# Reading the interface between a minibinder and a PadR regulator

The starting design is a helical minibinder of 86 residues. It lays its second helix across the target, a PadR family transcriptional regulator from Sphingobacteriaceae, with support from its first helix and a loop.

Starting design: GEEAEIERYAERLRRYIRANRDQPPAEFRDAVSDYADYAAFQLTGLQVHASEYYEGLGPSDGERVLEVTRRQLRAALAEKRRKAAQ

Target sequence: MEELLKNWQVQINKGFYPYIILKSLISRKQYGYSLIVSINDQMGLNVSEGTIYPILIRLNEIGLINSEWVERKSGIPRKYYELSENGMKTIEHMEFLIEGYVKQMKQIS

The binder's acidic E27, D30 and D34 gather around target R78, while its aromatic Y16, Y35 and Y38 cover a patch formed by target W69, I76 and P77. All structures and binding outcomes here are computed estimates, and none has been measured.

Each candidate carries substitutions in the working design, the best binder so far, which at first is the starting design.

## The second helix and its neighbors

Binder R29 forms a salt bridge with target E49, binder Y38 rests on target W69 and P77, and binder Q47 hydrogen-bonds to target K79. How would R29->Y, Y38->W and Q47->F change the interaction with the target?

Result: They are predicted to weaken it greatly. The candidate cannot be placed reliably on the target. Lost polar contacts or added bulk could be responsible, and no single substitution can be blamed.

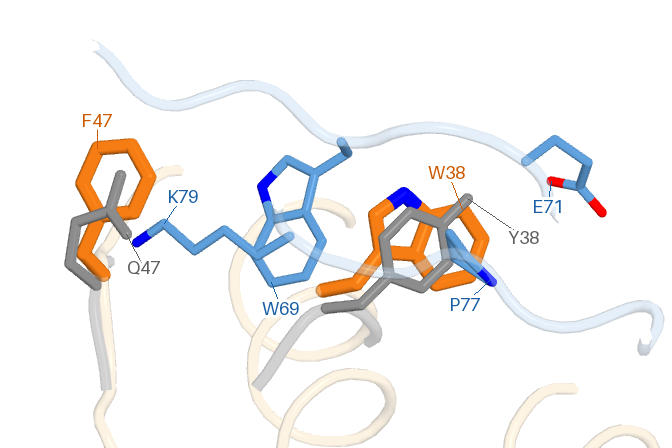
Y38->W and Q47->F near target W69, E71, P77 and K79, with old side chains gray, new ones orange and target residues blue. Throughout, dashed lines are the polar contacts of just the one model drawn; the discussion ignores those that don't recur across predictions.

Binder E27 touches target Y31, Y33 and R78, binder Y35 lies against target I76 and P77, and binder S51 has no steady partner. Would E27->D, Y35->F and S51->R tighten or loosen the grip?

Result: Tighten it, by prediction, and this candidate becomes the working design. D27 and F35 keep the same partners, while R51 reaches from the third helix to form a salt bridge with target E49 and to pack against and hydrogen-bond with target Y53. Binder R12 loses its salt bridge to target E71. The new arginine plausibly helps, though the three substitutions share the credit.

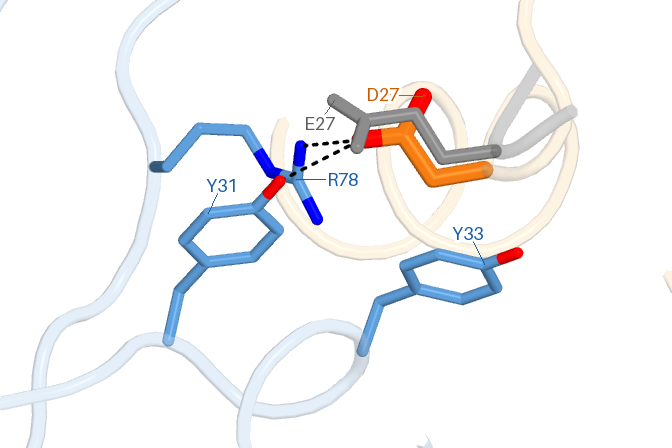
E27->D beside target Y31, Y33 and R78.

The binder's own Y53, in the third helix, makes no lasting contact with the target. Quick sanity check on Y53->F: gain, loss, or wash?

Result: A predicted wash, so the tyrosine stays. Phenylalanine finds no partner either, which suggests the hydroxyl matters little to the interface.

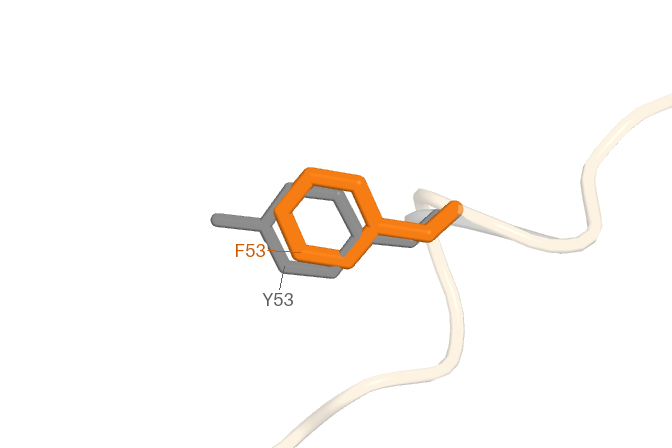
Binder Y53->F, with no target residue near enough to draw.

Binder Y16, in the first helix, leans on the target loop at S74 and I76. How would Y16->F change the interaction?

Result: It is expected to weaken it. F16 touches the same residues, while elsewhere binder R51 loses its hydrogen bond to target Y53. The local contacts do not explain why the hydroxyl is preferred.

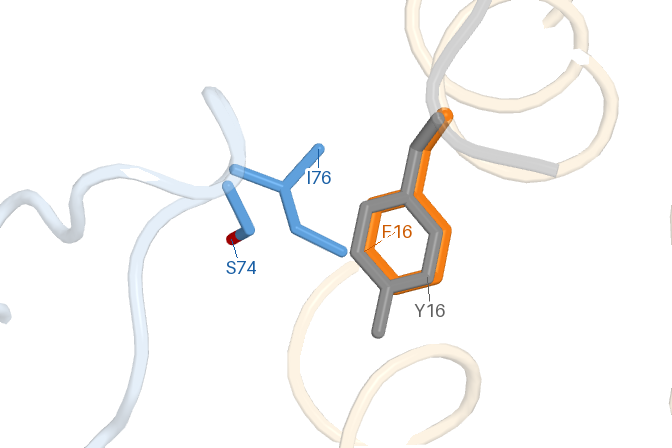
Y16->F beside target S74 and I76.

Binder D30 forms a salt bridge with target R78, hydrogen-bonds to target Y53 and touches target Y33, but sits near the like charge of target E49. Would D30->K tighten or loosen the grip?

Result: Loosen it sharply, in the prediction, leaving no dependable bound arrangement. Lysine probably trades attraction to target R78 for repulsion, outweighing any relief near target E49.

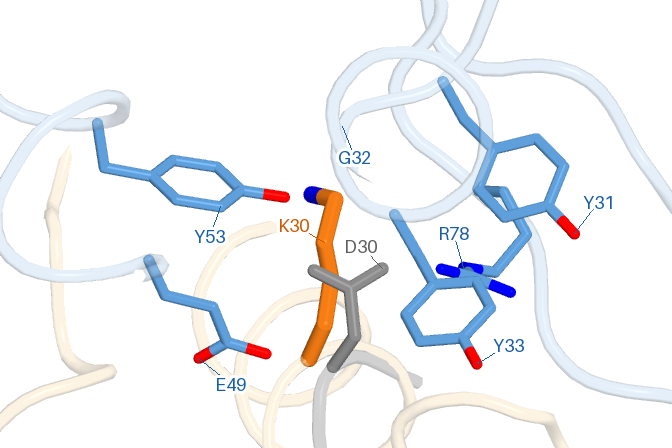
D30->K laid onto the earlier design's pose, among target Y31, G32, Y33, E49, Y53 and R78.

The ring of binder Y38 sits against target W69 and P77. Is Y38->F a gain, a loss, or a wash?

Result: A wash, as modelled, and Y38 stays. F38 covers the same residues, so the ring seems to do the work.

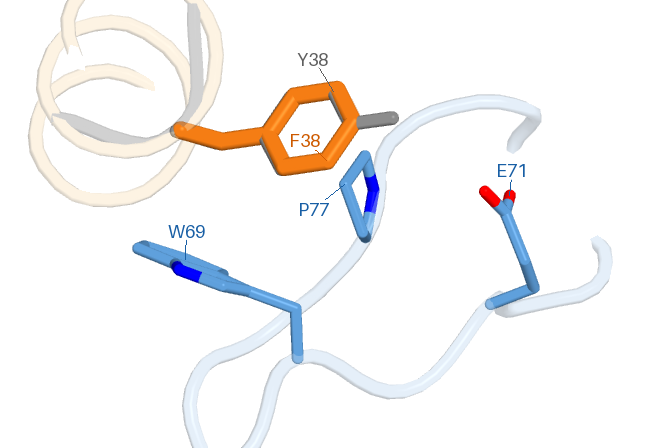
Y38->F near target W69, E71 and P77.

Binder D30 pairs with target R78, binder D37 touches target W69, and binder R51 engages target E49 and Y53. How would D30->S, D37->E and R51->S change the interaction?

Result: They are predicted to weaken it. S30 hydrogen-bonds to target R78, E37 stays on target W69, and S51 only grazes its former partners. Binder R12 and Y38 gain polar contacts with target E71, apparently too little to replace the lost salt bridges.

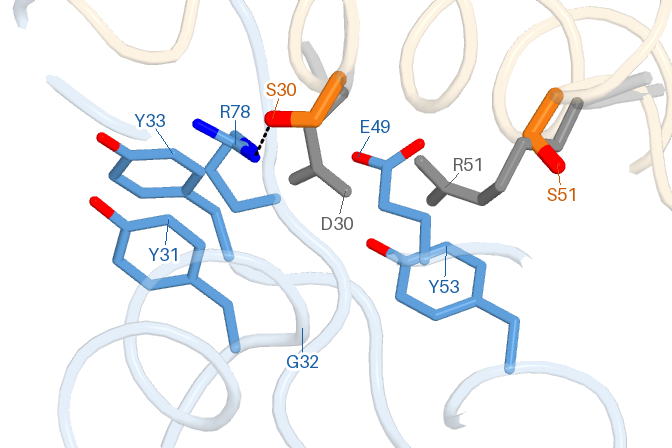
D30->S and R51->S among target Y31, G32, Y33, E49, Y53 and R78.

## The loops and the center of the interface

Binder P24, in the loop before the second helix, has no steady contact with the target. Would P24->D tighten or loosen the grip?

Result: Tighten it, as computed, and D24 joins the working design. It packs against and hydrogen-bonds to target Y33. Binder A26 now meets that tyrosine too, and binder D30 reaches target G32 and the Y33 backbone, although binder D27 loses its hydrogen bond to target Y31. Replacing rigid proline with a hydrogen-bond acceptor may help seat this end of the helix.

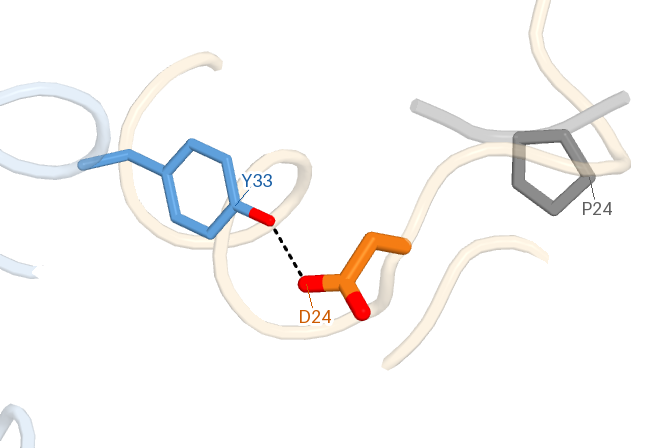
P24->D beside target Y33, with the old binder laid onto the new pose.

Binder R12, in the first helix, hydrogen-bonds to the backbone of target G75. Quick check on R12->D: gain, loss, or wash?

Result: A predicted loss. D12 merely brushes target I76. Aspartate is short and lacks a side-chain donor for a backbone carbonyl, which likely explains the missing bond.

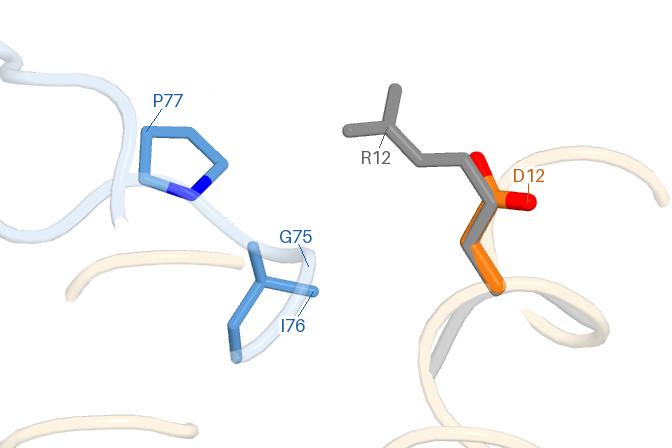
R12->D near target G75, I76 and P77.

Binder D24 holds target Y33, binder D30 contacts target G32, Y33, Y53 and R78, and binder F35 covers target I76 and P77. How would D24->N, D30->G and F35->L change the interaction?

Result: They are expected to weaken it severely. N24 and G30 have no steady partners, L35 keeps only target I76, and the binder shifts position. Removing the well-connected D30 side chain is a likely cause, though it is not isolated here.

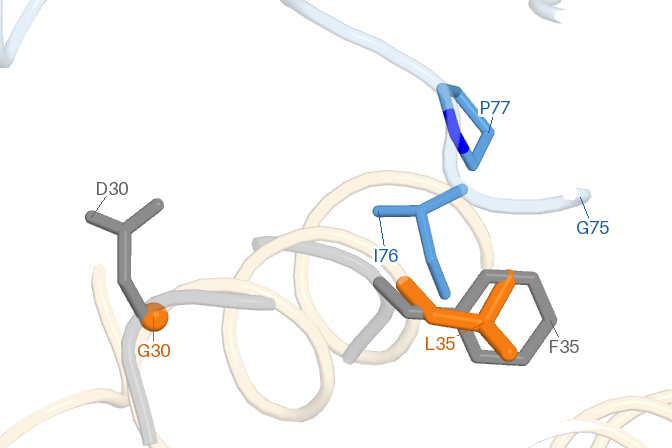
D30->G and F35->L with target G75, I76 and P77, the old binder laid onto the new pose.

Binder D34 hydrogen-bonds with target W69 and K79 through backbone atoms, while binder D24 and F35 meet target Y33 and the I76–P77 pair, respectively. Would D24->S, D34->E and F35->M tighten or loosen the grip?

Result: Loosen it greatly, by prediction. E34 gains a salt bridge to target R78 as binder D27 loses its own, and M35 keeps the old packing. Binder S24, A26 and D27 all lose hold of target Y33, which may account for much of the damage.

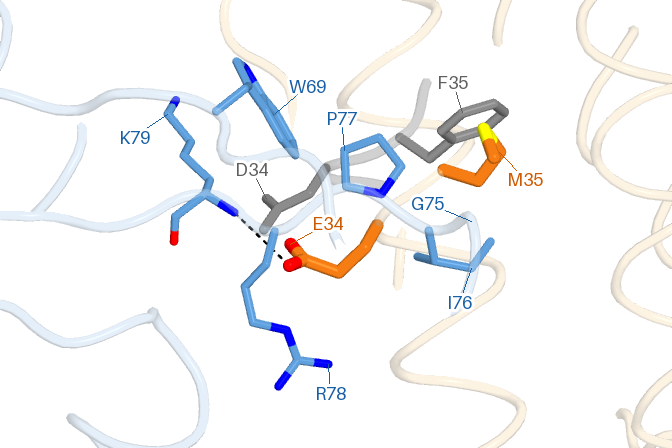
D34->E and F35->M near target W69, I76, P77, R78 and K79.

Binder D30 and R51 pair with target R78 and E49, respectively, while binder E52 in the third helix has no regular partner. Are D30->S, R51->T and E52->G a gain, a loss, or a wash?

Result: A computed loss. S30 hydrogen-bonds to target Y53 and R78, and T51 touches target Y53. These neutral contacts seem a poor exchange for charge pairs, and glycine may also destabilize the helix.

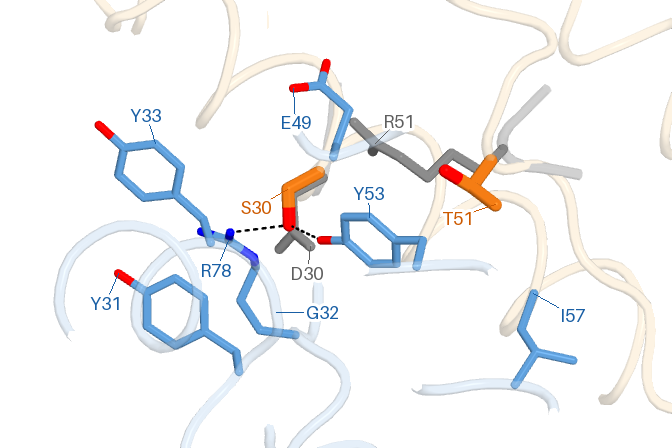
D30->S and R51->T among target Y33, E49, Y53, I57 and R78.

Binder R12 bonds to the target G75 backbone, binder D37 now only skims target W69 and K79, and binder R51 spans target E49 and Y53. How would R12->H, D37->N and R51->Y change the interaction?

Result: They are predicted to weaken it greatly. H12 and N37 hardly reach the target, and Y51 lies against target Y53 without engaging target E49. Losing the polar contacts of both arginines probably contributes.

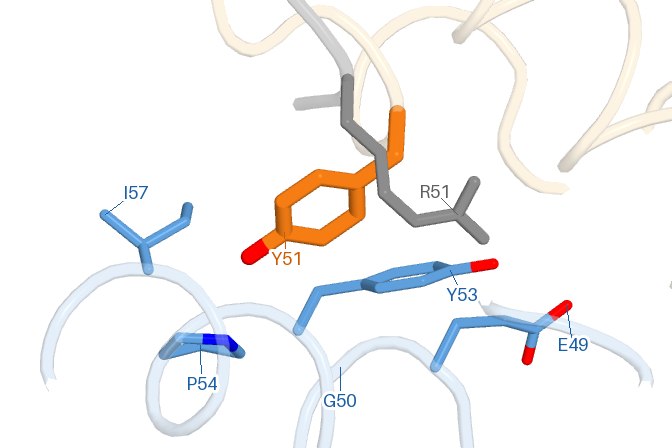
R51->Y near target E49, G50, Y53, P54 and I57.

Binder R12 reaches target G75, binder A26 sits against target Y33, and binder D34 bonds with target W69 and K79. Would R12->H, A26->P and D34->Q tighten or loosen the grip?

Result: Loosen it, as modelled. H12 keeps the backbone bond this time and P26 still meets target Y33, but Q34 only rests against target K79. The missing hydrogen bonds at position 34 may matter, as may lost packing by binder D24 and D30 near the new proline.

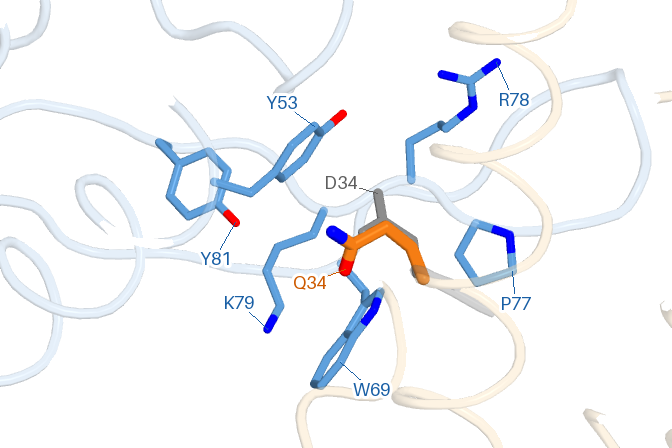
D34->Q among target Y53, W69, P77, R78, K79 and Y81.

## Around target R78 and E49

Binder D27 touches target Y33 and forms a salt bridge with target R78. Quick sanity check on D27->E: gain, loss, or wash?

Result: A predicted loss. E27 stays on target Y33 but gives up the salt bridge. Glutamate makes that bridge in the starting design, so its extra length probably makes for a less comfortable fit without ruling out the pairing.

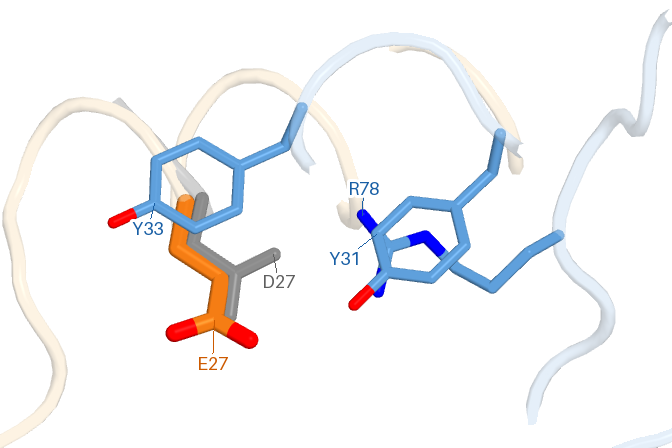
D27->E beside target Y31, Y33 and R78.

Binder R51 lies along target E49 and Y53, pairing its charge with the glutamate. How would R51->S change the interaction?

Result: It is expected to weaken it. S51 retains only target Y53, and a new salt bridge between binder D37 and target K79 does not make up the difference. Serine presumably lacks the reach and charge that suit this site.

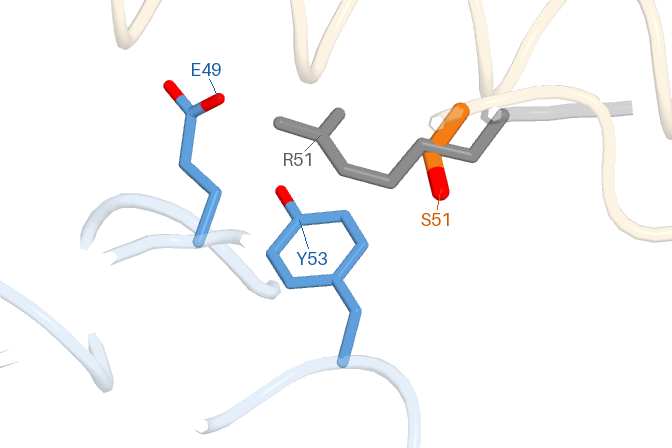
R51->S beside target E49 and Y53.

Binder D27 and D30 both pair with target R78, and binder R51 with target E49. Would D27->E, D30->E and R51->D tighten or loosen the grip?

Result: Loosen it drastically, as computed. Both glutamates still bridge to target R78, but D51 loses touch with the target. Repulsion from target E49 is a plausible reason, and the longer acids may add a cost of their own.

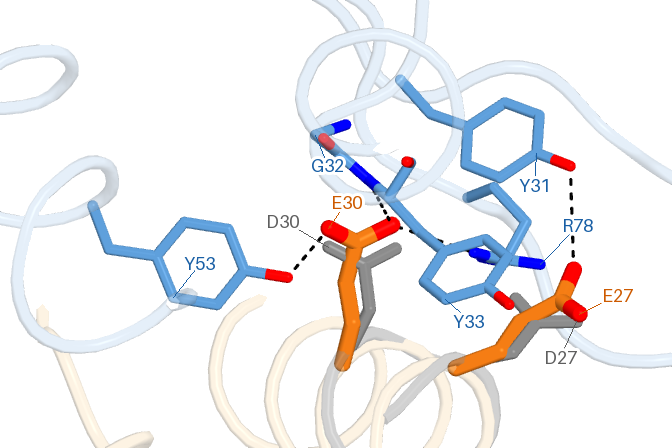
D30->E and D27->E among target Y31, G32, Y33, Y53 and R78.

In the binder's loop, Q23 grazes target R78 and D24 bonds to target Y33, while binder A31 in the second helix tucks against target R78. Are Q23->K, D24->P and A31->L a gain, a loss, or a wash?

Result: A large predicted loss. K23 and P24 make no lasting contacts, and binder D30 lets go of target G32 and the Y33 backbone. L31 touches both I76 and R78 on the target. Restoring proline likely undoes the earlier gain, while the effects of the other substitutions remain unclear.

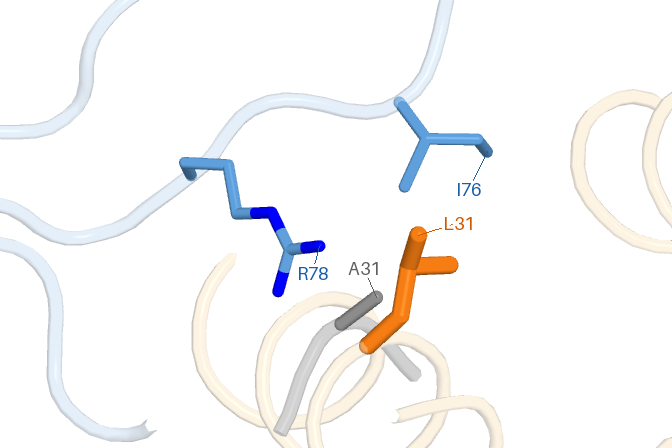
A31->L beside target I76 and R78.

Binder R51 meets target E49 through both packing and a salt bridge, and also rests on target Y53. How would R51->K change the interaction?

Result: It likely wouldn't change the predicted binding, and R51 stays. K51 touches target Y53 but shows no salt bridge. A long, positive side chain may therefore matter more than that particular bond.

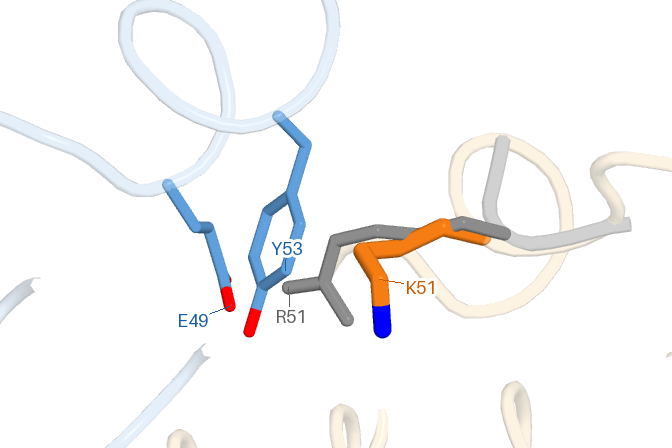
R51->K beside target E49 and Y53.

## The interface as a whole

The best design overall carries P24->D, E27->D, Y35->F and S51->R. It is predicted to bind far better than the starting design, with a confidently modelled interface.

Final design: GEEAEIERYAERLRRYIRANRDQDPADFRDAVSDFADYAAFQLTGLQVHAREYYEGLGPSDGERVLEVTRRQLRAALAEKRRKAAQ

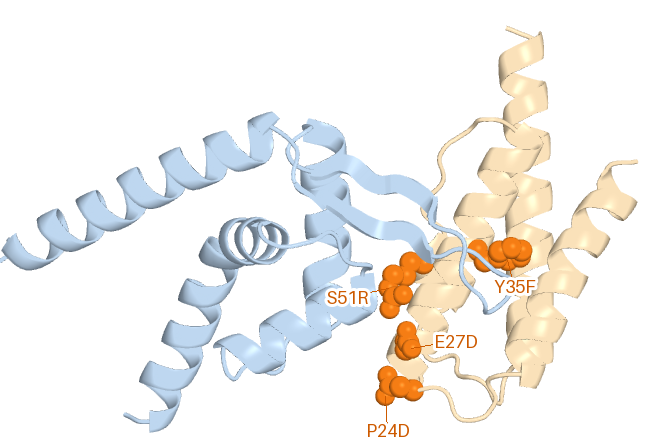
The final complex, with the target pale blue, the binder pale orange and the side chains that differ from the start as orange spheres.

At the center, the predictions favor short acidic side chains. Binder D24 holds target Y33, binder D27 and D30 engage both that tyrosine and target R78, and binder D34 bonds with target W69 and K79. Single substitutions support the aspartates at 24, 27 and 30, whereas the case for D34 rests on combined changes.

Over target W69, I76 and P77, they favor aromatic rings on the binder: tyrosine at 16, tyrosine or phenylalanine at 38 and, less certainly, phenylalanine at 35. On the flanks, they favor arginine at binder position 12, which donates a hydrogen bond to the target G75 backbone, and arginine or lysine at binder position 51, near target E49 and Y53. Binder R29 also pairs with target E49, though it is never changed alone.

The predictions argue against reversing the charge at binder positions 12, 30 or 51, putting proline at 24, lengthening the acid at 27, or shrinking the side chains at 30 and 51.